Researcher: The target is a Flavobacteriales acylphosphatase: MTLNITVKGKVQNVSFRDSSKDKADNLGIRGTVENLENGDVKIIAQGKKAELAQFIEWCKKGPESADVTQVITEEIKDSDFLKNFIVKRW

The starting antibody Fv, numbered sequentially along each chain, is: VH: DVQLQESGPSLVKPSQTLSLTCSVTGDSITNTDWSWIRKFPGNRLEYMGYVNVLGLPYYNPSLKSRISITRDTSKNQYYLDLNSVTTEDTATYYCANDDTMYWGQGTLVTVSA VL: DIVLTQSPATLSVTPGNSVSLSCRASQSRPRRLHWYQQKSHESPRLLIKYATERDSGIPSRFRGRGRGTRFRLSINSVETEDFGMYFCQQYYGNSFTFGGGTKLEIK

Co-folded model of the target and the binder:
Amino acid sequence: MTLNITVKGKVQNVSFRDSSKDKADNLGIRGTVENLENGDVKIIAQGKKAELAQFIEWCKKGPESADVTQVITEEIKDSDFLKNFIVKRW
Amino acid sequence: DVQLQESGPSLVKPSQTLSLTCSVTGDSITNTDWSWIRKFPGNRLEYMGYVNVLGLPYYNPSLKSRISITRDTSKNQYYLDLNSVTTEDTATYYCANDDTMYWGQGTLVTVSA
Amino acid sequence: DIVLTQSPATLSVTPGNSVSLSCRASQSRPRRLHWYQQKSHESPRLLIKYATERDSGIPSRFRGRGRGTRFRLSINSVETEDFGMYFCQQYYGNSFTFGGGTKLEIK
Repeated sequence: MTLNITVKGKVQNVSFRDSSKDKADNLGIRGTVENLENGDVKIIAQGKKAELAQFIEWCKKGPESADVTQVITEEIKDSDFLKNFIVKRW
Repeated sequence: DVQLQESGPSLVKPSQTLSLTCSVTGDSITNTDWSWIRKFPGNRLEYMGYVNVLGLPYYNPSLKSRISITRDTSKNQYYLDLNSVTTEDTATYYCANDDTMYWGQGTLVTVSA
Repeated sequence: DIVLTQSPATLSVTPGNSVSLSCRASQSRPRRLHWYQQKSHESPRLLIKYATERDSGIPSRFRGRGRGTRFRLSINSVETEDFGMYFCQQYYGNSFTFGGGTKLEIK
């Protein structure tokens, strides 16, 4: 199962991407995380439904320095096999 | 248009399970989180819990041992079960969509011998 | 856990006058506070989201303000349709809390 997750709020420059990798690795979730130009964080997350459900709940808080106001999820088609969870940096 | 409709019994005896259904039209229950909220006599609101987009529930810690929130995506419905009720559980129960703040009309449930 | 304290519990006002309702949070959560109105025999209605943003269709006489732990809802020139209950709500992650409410009633 693969999700497109958009995280809104004060979520850039607060270690959100690095923290999300730690959480994803602990849950066995693969994918990518990146900062968007509009200030959001975009996550592509692939894994088992139960672990993805827990990951969504983590995104609602994020790391201590983040101020998450909204988490939007969309299921997308599985098109790639992913091995790792990768932090995309410019 | 998103519409939410609560249904279930209006009277429940102490020690029994209170069971309610929320029927949703105009949107899929898989698109957002879906909540139960209740209003006590005296106008106090209590957030009871929600089920997330993938069906994982979260419960208010004050209710954790007694509450269950589940869903049936094929019927576009989600459910509240509250076990071992007492007269203190008498309230108006609302279902709600967390993302867009749509609320059902509410259903009064009285817990009485 | 977040505790929201609303004051006053009851506010009596003559239509045409302005009022300000208080909501105090036990912890600072910027922009995570909503205000709801509930009239008799109706479901709660979202008025103000994220402390300051009026929801669609909400009259401009309703204004939300505040930051940190102190929030206010102002109603300029109260109309007869404004009487009812007002609740603040705050959330953090999967934790949601309502204030105890303020009843706005005709004087």

How does it sit?

Modeller: VH L54 nestles among target M1, K49, L52, A53 and I56. VH Y50 and N52 hydrogen-bond to target E57, and VH D33 pairs with target K60, both on a helix. VL R32 pairs with D67 in the following target loop. These structures and all the binding effects, however plausible, are computed rather than measured.

Researcher: Suppose we swap VH L to F at position 56, VH Y to F at 58 and VL P to R at 30. Is that an upgrade?

Modeller: VH L56 rests on target A53 and Q54, VH Y58 has no steady contact, and VL P30 grazes target D67. The prediction is a downgrade. The new arginine bonds to the target loop's backbone and both phenylalanines meet the helix, but VH Y50 and N52 each lose a hydrogen bond. No single swap can be blamed.

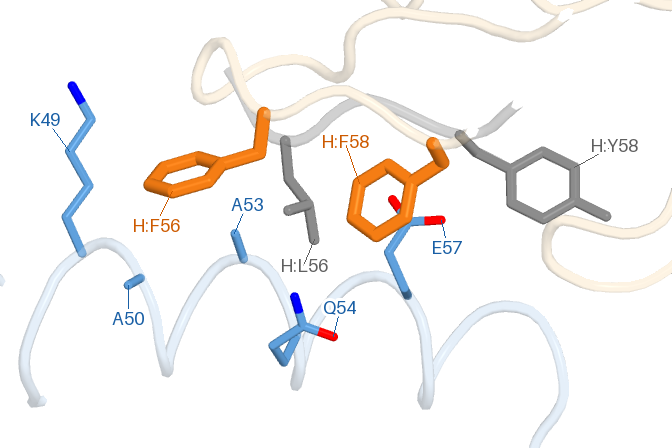
VH L56F and Y58F near target K49, A50, A53, Q54 and E57, with old side chains gray, new ones orange and target residues blue. Only one of the repeated predictions is pictured each time, with dashes for its possible hydrogen bonds; the text counts only contacts that most of the models share.

Researcher: Does VL Y to N at position 91 make a better binder than the reference, our best design so far?

Modeller: The tyrosine hydrogen-bonds to target T69's backbone. The variant is predicted to be a poorer binder. Asparagine makes no lasting contact, probably for lack of reach, although VL Y50 picks up a bond to T69.

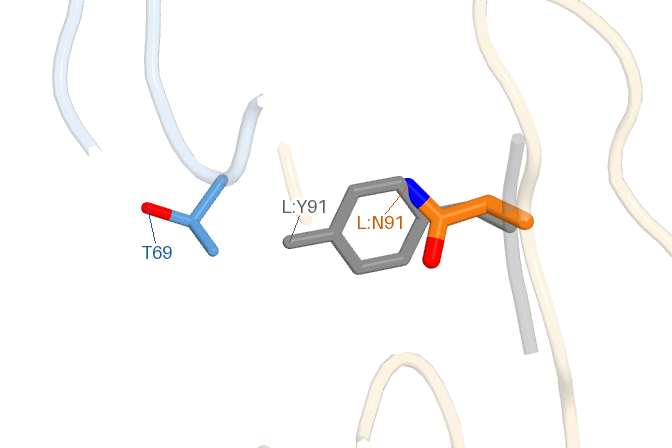
VL Y91N beside target T69.

Researcher: Tell me whether VH N to W at position 52 affects binding.

Modeller: The asparagine bonds to target E57 and the backbone of A53. Predicted binding weakens sharply, with no reliable pose. Tryptophan is probably too bulky for this polar spot.

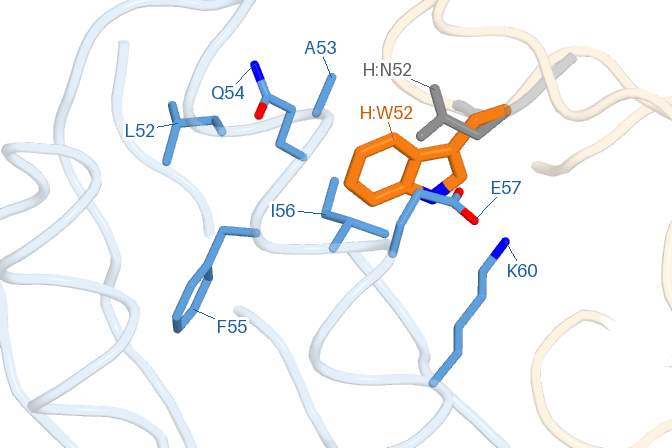
VH N52W overlaid on the reference pose, near target A53, I56 and E57.

Researcher: How does affinity change with VH Y to F at position 58, VL P to R at 30 and VL Y to F at 92?

Modeller: The first two sites barely engage, while VL Y92 lies against target K61. Predicted affinity falls. VL F92 keeps that contact and VL R30 bonds to the loop backbone, but approaches target K10, a like charge. Hydrogen bonds to target K60 and Q70 disappear, so several causes are possible.

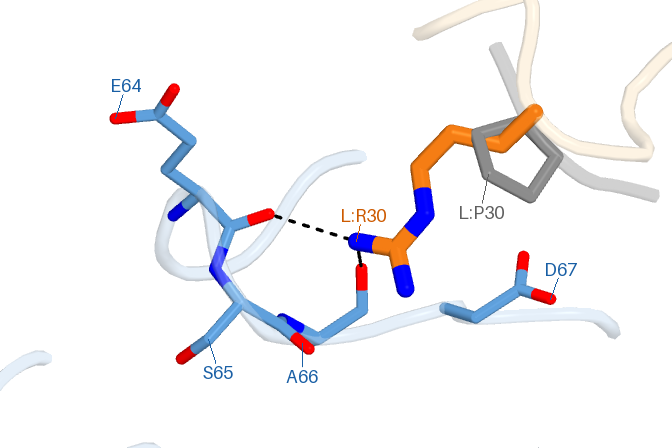
VL P30R by target E64, A66 and D67, with the old binder overlaid on the new pose.

Researcher: Rate VH V to N at position 53, VH L to W at 56 and VL N to D at 94.

Modeller: The valine contacts target T73, the leucine A53 and Q54, and the asparagine brushes E57 and K61. The set is predicted to be very harmful, leaving no dependable pose. Lost nonpolar contact, added bulk or an acid near target E57 could each contribute.

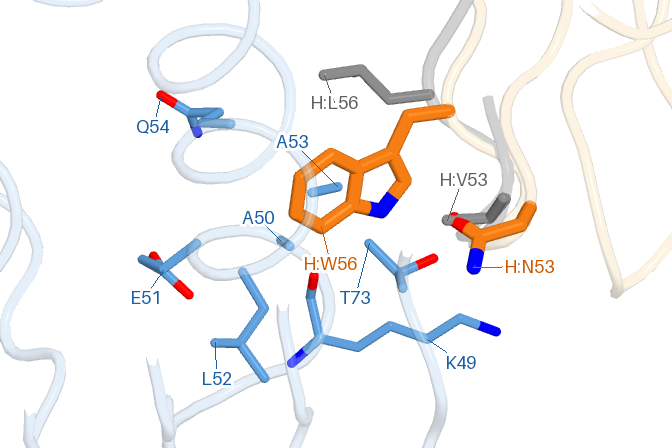
VH V53N and L56W overlaid on the reference pose, near target A53, Q54 and T73.

Researcher: What happens to binding with VL G to D at position 93?

Modeller: The glycine only skims target K60 and K61. Predicted binding decreases greatly. Aspartate forms a salt bridge with K61, but VL Y92 loses that lysine and VH Y50 loses target K60. The new pair seems to displace more useful contacts.

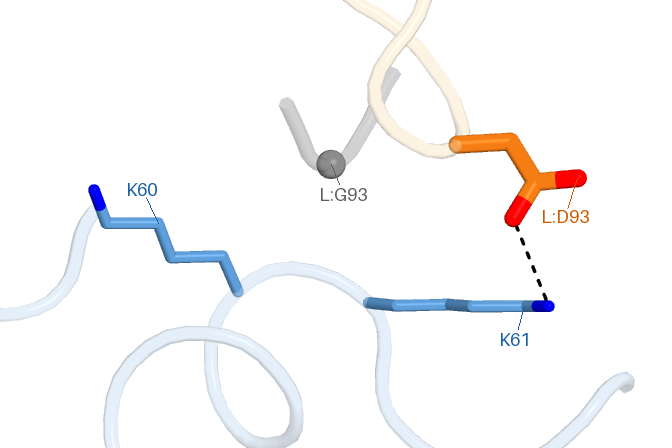
VL G93D beside target K60 and K61.

Researcher: Would VH V to S at position 53 be an upgrade?

Modeller: Valine sits against target T73. The prediction is a large downgrade. Serine hardly reaches target I56 or T73, suggesting that this spot needs valine's nonpolar bulk.

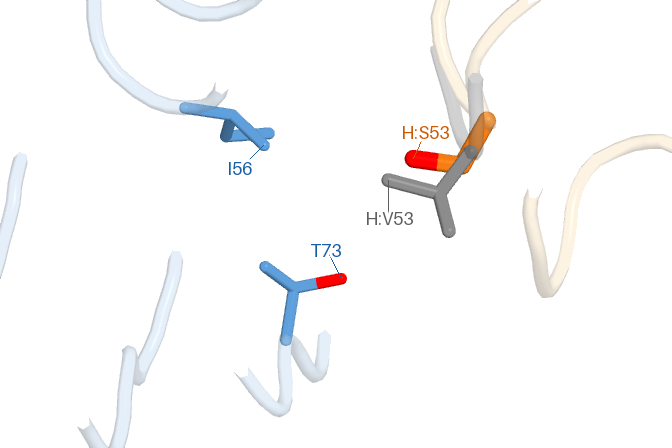
VH V53S near target I56 and T73.

Researcher: Does VL G to L at position 93 beat the reference?

Modeller: Again the glycine lies just beside target K60 and K61. The variant is a much poorer binder in the predictions. Leucine leans on K61 and, as with aspartate, VL Y92 loses its contact there. There may be little room for a side chain, or the loop may need glycine's flexibility.

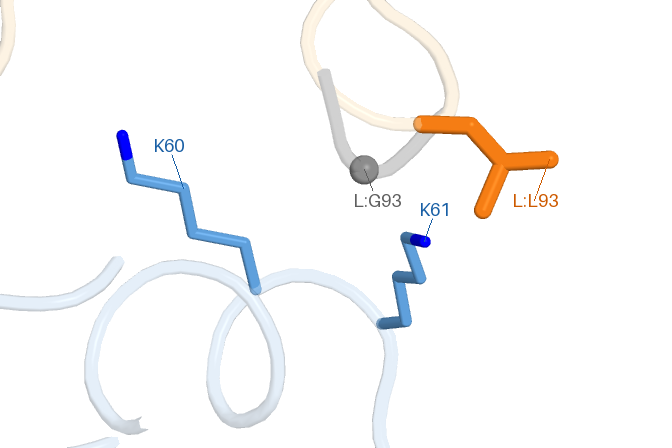
VL G93L beside target K60 and K61.

Researcher: Is binding affected by VH L to R at position 54, VH D to G at 99 and VL G to S at 93?

Modeller: The leucine fills the patch around target L52 and I56, the aspartate bonds to Q70, and the glycine skims K60 and K61. Predicted binding weakens drastically, and no pose is trustworthy. Arginine seems ill-suited to a greasy patch bordered by target K49, but its effect isn't isolated.

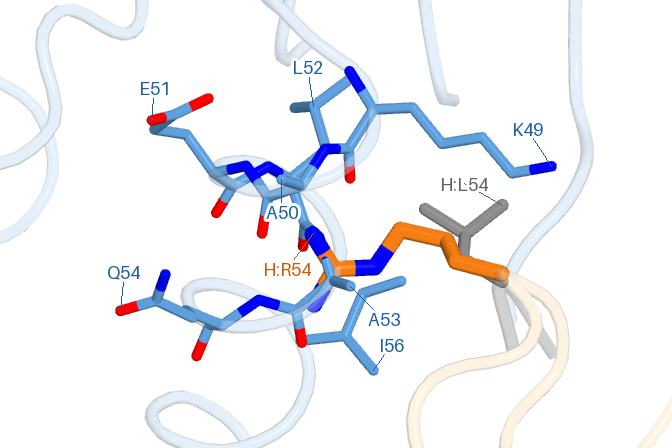
VH L54R overlaid on the reference pose, near target K49, L52, A53 and I56.

Researcher: What do VH V to E at position 53, VL R to M at 31 and VL N to T at 94 do to affinity?

Modeller: The valine meets target T73, the arginine grazes G9, K10 and T69, and the asparagine brushes E57 and K61. They are expected to lower it greatly, with no credible pose. Losing the valine could contribute, given the serine result.

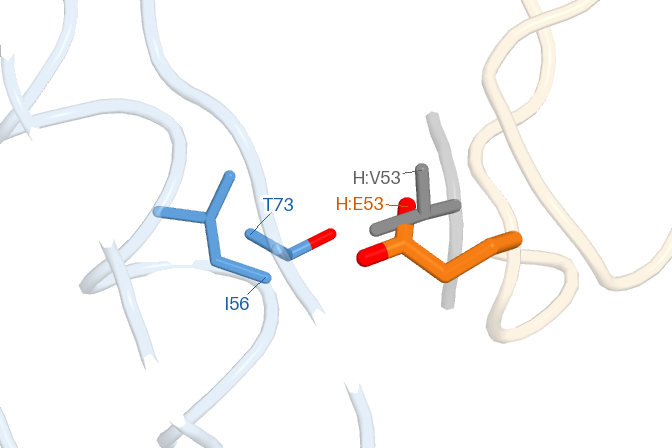
VH V53E overlaid on the reference pose, near target I56 and T73.

Researcher: Rate VL Y to F at position 50.

Modeller: The tyrosine lightly touches target T69 and Q70. The swap is predicted to be neutral, so the reference stays. Phenylalanine settles on T69 and VL R31 pairs with target D67, while VH D99 loses target Q70. These shifts may cancel.

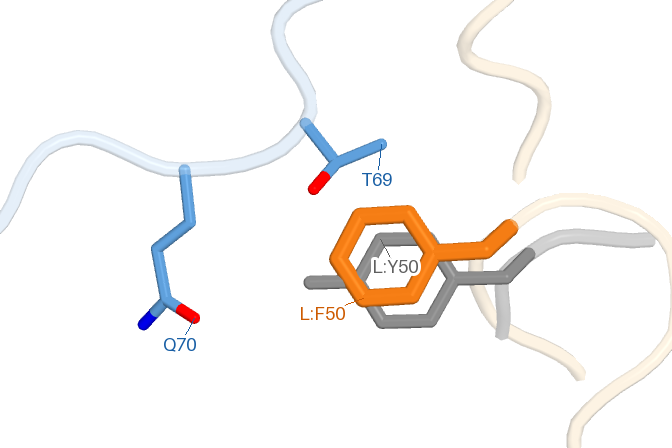
VL Y50F near target T69 and Q70.

Researcher: What happens with VH L to Q at position 54, VL R to P at 31 and VL R to K at 32?

Modeller: The leucine occupies the nonpolar patch, VL R31 barely engages, and VL R32 holds target D67 and the V68 backbone. Predicted binding decreases steeply, without a convincing pose. Two well-connected residues change at once, and proline may distort the loop, so the cause is unresolved.

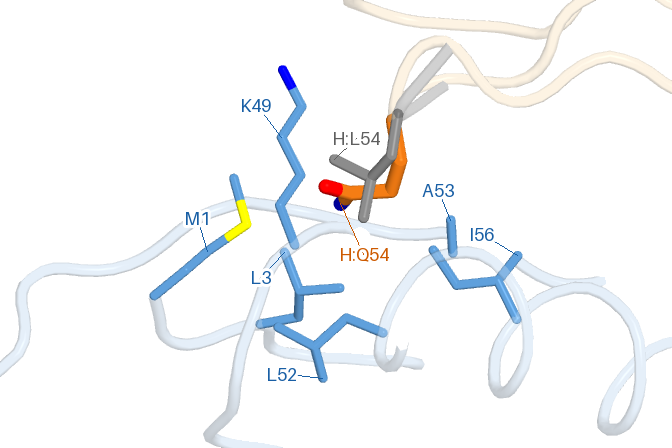
VH L54Q overlaid on the reference pose, near target M1, L3, L52 and I56.

Researcher: Suppose we swap VH L to F at position 56, VL P to R at 30 and VL R to K at 31. Is that an upgrade?

Modeller: The leucine rests on target A53 and Q54, the proline grazes D67, and the arginine skims G9, K10 and T69. Yes, a predicted upgrade, and all three carry into the new reference. VH F56 covers target K49, A50 and A53. VL R30 bonds to the backbone of target E64 and A66, and now forms salt bridges with E64 and D67. VL K31 makes no steady contact, and VH D99 loses target Q70.

Arginine plausibly suits this acidic loop, yet both earlier variants containing it lost ground. They also had VH F58 and retained VL R31, so context seems to matter and no swap earns sole credit.

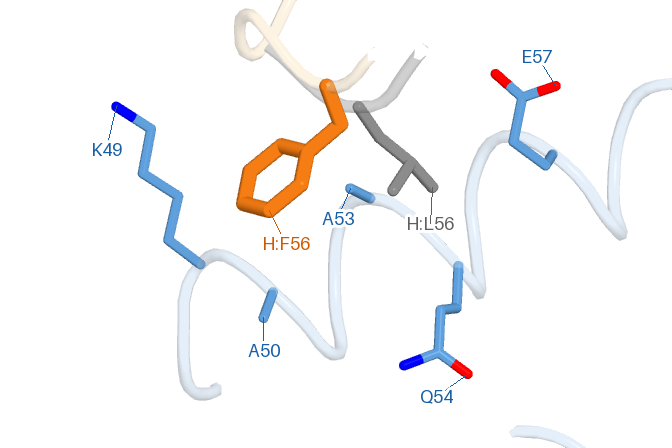
VH L56F near target K49, A50, A53, Q54 and E57.

Researcher: Does VL Y to F at position 92 make a better binder than this reference?

Modeller: The tyrosine lies against target K61. The variant is predicted to be poorer. Phenylalanine touches the same lysine, so the contacts don't explain the loss.

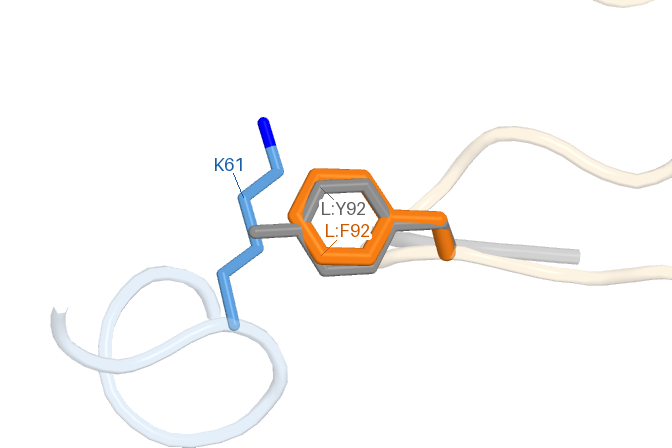
VL Y92F beside target K61.

Researcher: Tell me whether VH D to P at position 99 affects binding.

Modeller: In this reference the aspartate has no steady target contact. Predicted binding improves, and the swap is kept. Proline makes no steady contact either. Stiffening CDR-H3 or removing a charge might help, but that is inference.

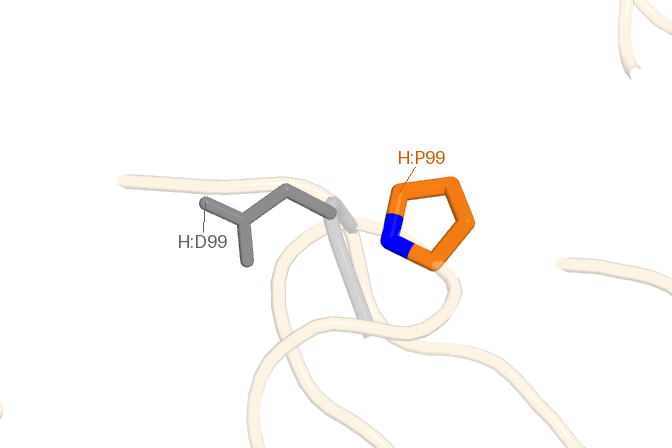
VH D99P, with the old binder overlaid on the new pose and no target residue close enough to draw.

Researcher: Which design is best overall?

Modeller: The one with VH F56 and P99 and VL R30 and K31. It has a confident modelled interface and is predicted to bind far better than the start: VH: DVQLQESGPSLVKPSQTLSLTCSVTGDSITNTDWSWIRKFPGNRLEYMGYVNVLGFPYYNPSLKSRISITRDTSKNQYYLDLNSVTTEDTATYYCANDPTMYWGQGTLVTVSA VL: DIVLTQSPATLSVTPGNSVSLSCRASQSRRKRLHWYQQKSHESPRLLIKYATERDSGIPSRFRGRGRGTRFRLSINSVETEDFGMYFCQQYYGNSFTFGGGTKLEIK

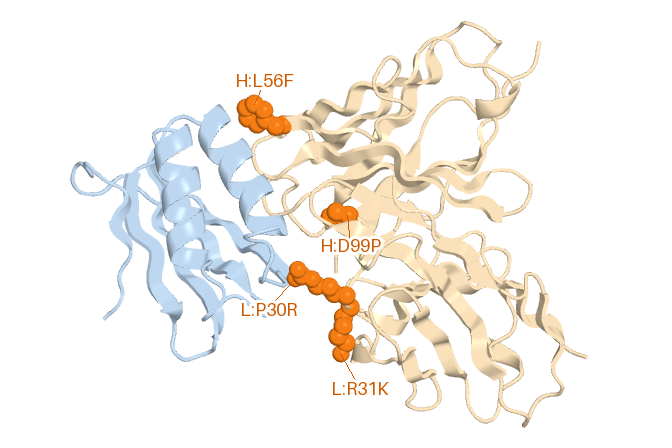
The final complex, target pale blue and binder pale orange, with changed side chains as orange spheres.

Researcher: What does this target want from a binder?

Modeller: The predictions favor nonpolar side chains at VH V53, L54 and F56, covering the helix's start and neighboring strands. Target E57 takes hydrogen bonds from VH Y50 and N52, while target K60 pairs with VH D33. The acidic loop around target E64 and D67 suits arginines at VL 30 and 32, the former in combination with VL K31 and VH F56.

They also favor tyrosines at VL 91 and 92, glycine at VL 93 and proline at VH 99, while VL 50 tolerates either tyrosine or phenylalanine. They weigh against great bulk at VH 52, polar replacements at VH 53 and probably 54, and new contacts with target K61 that displace VL Y92.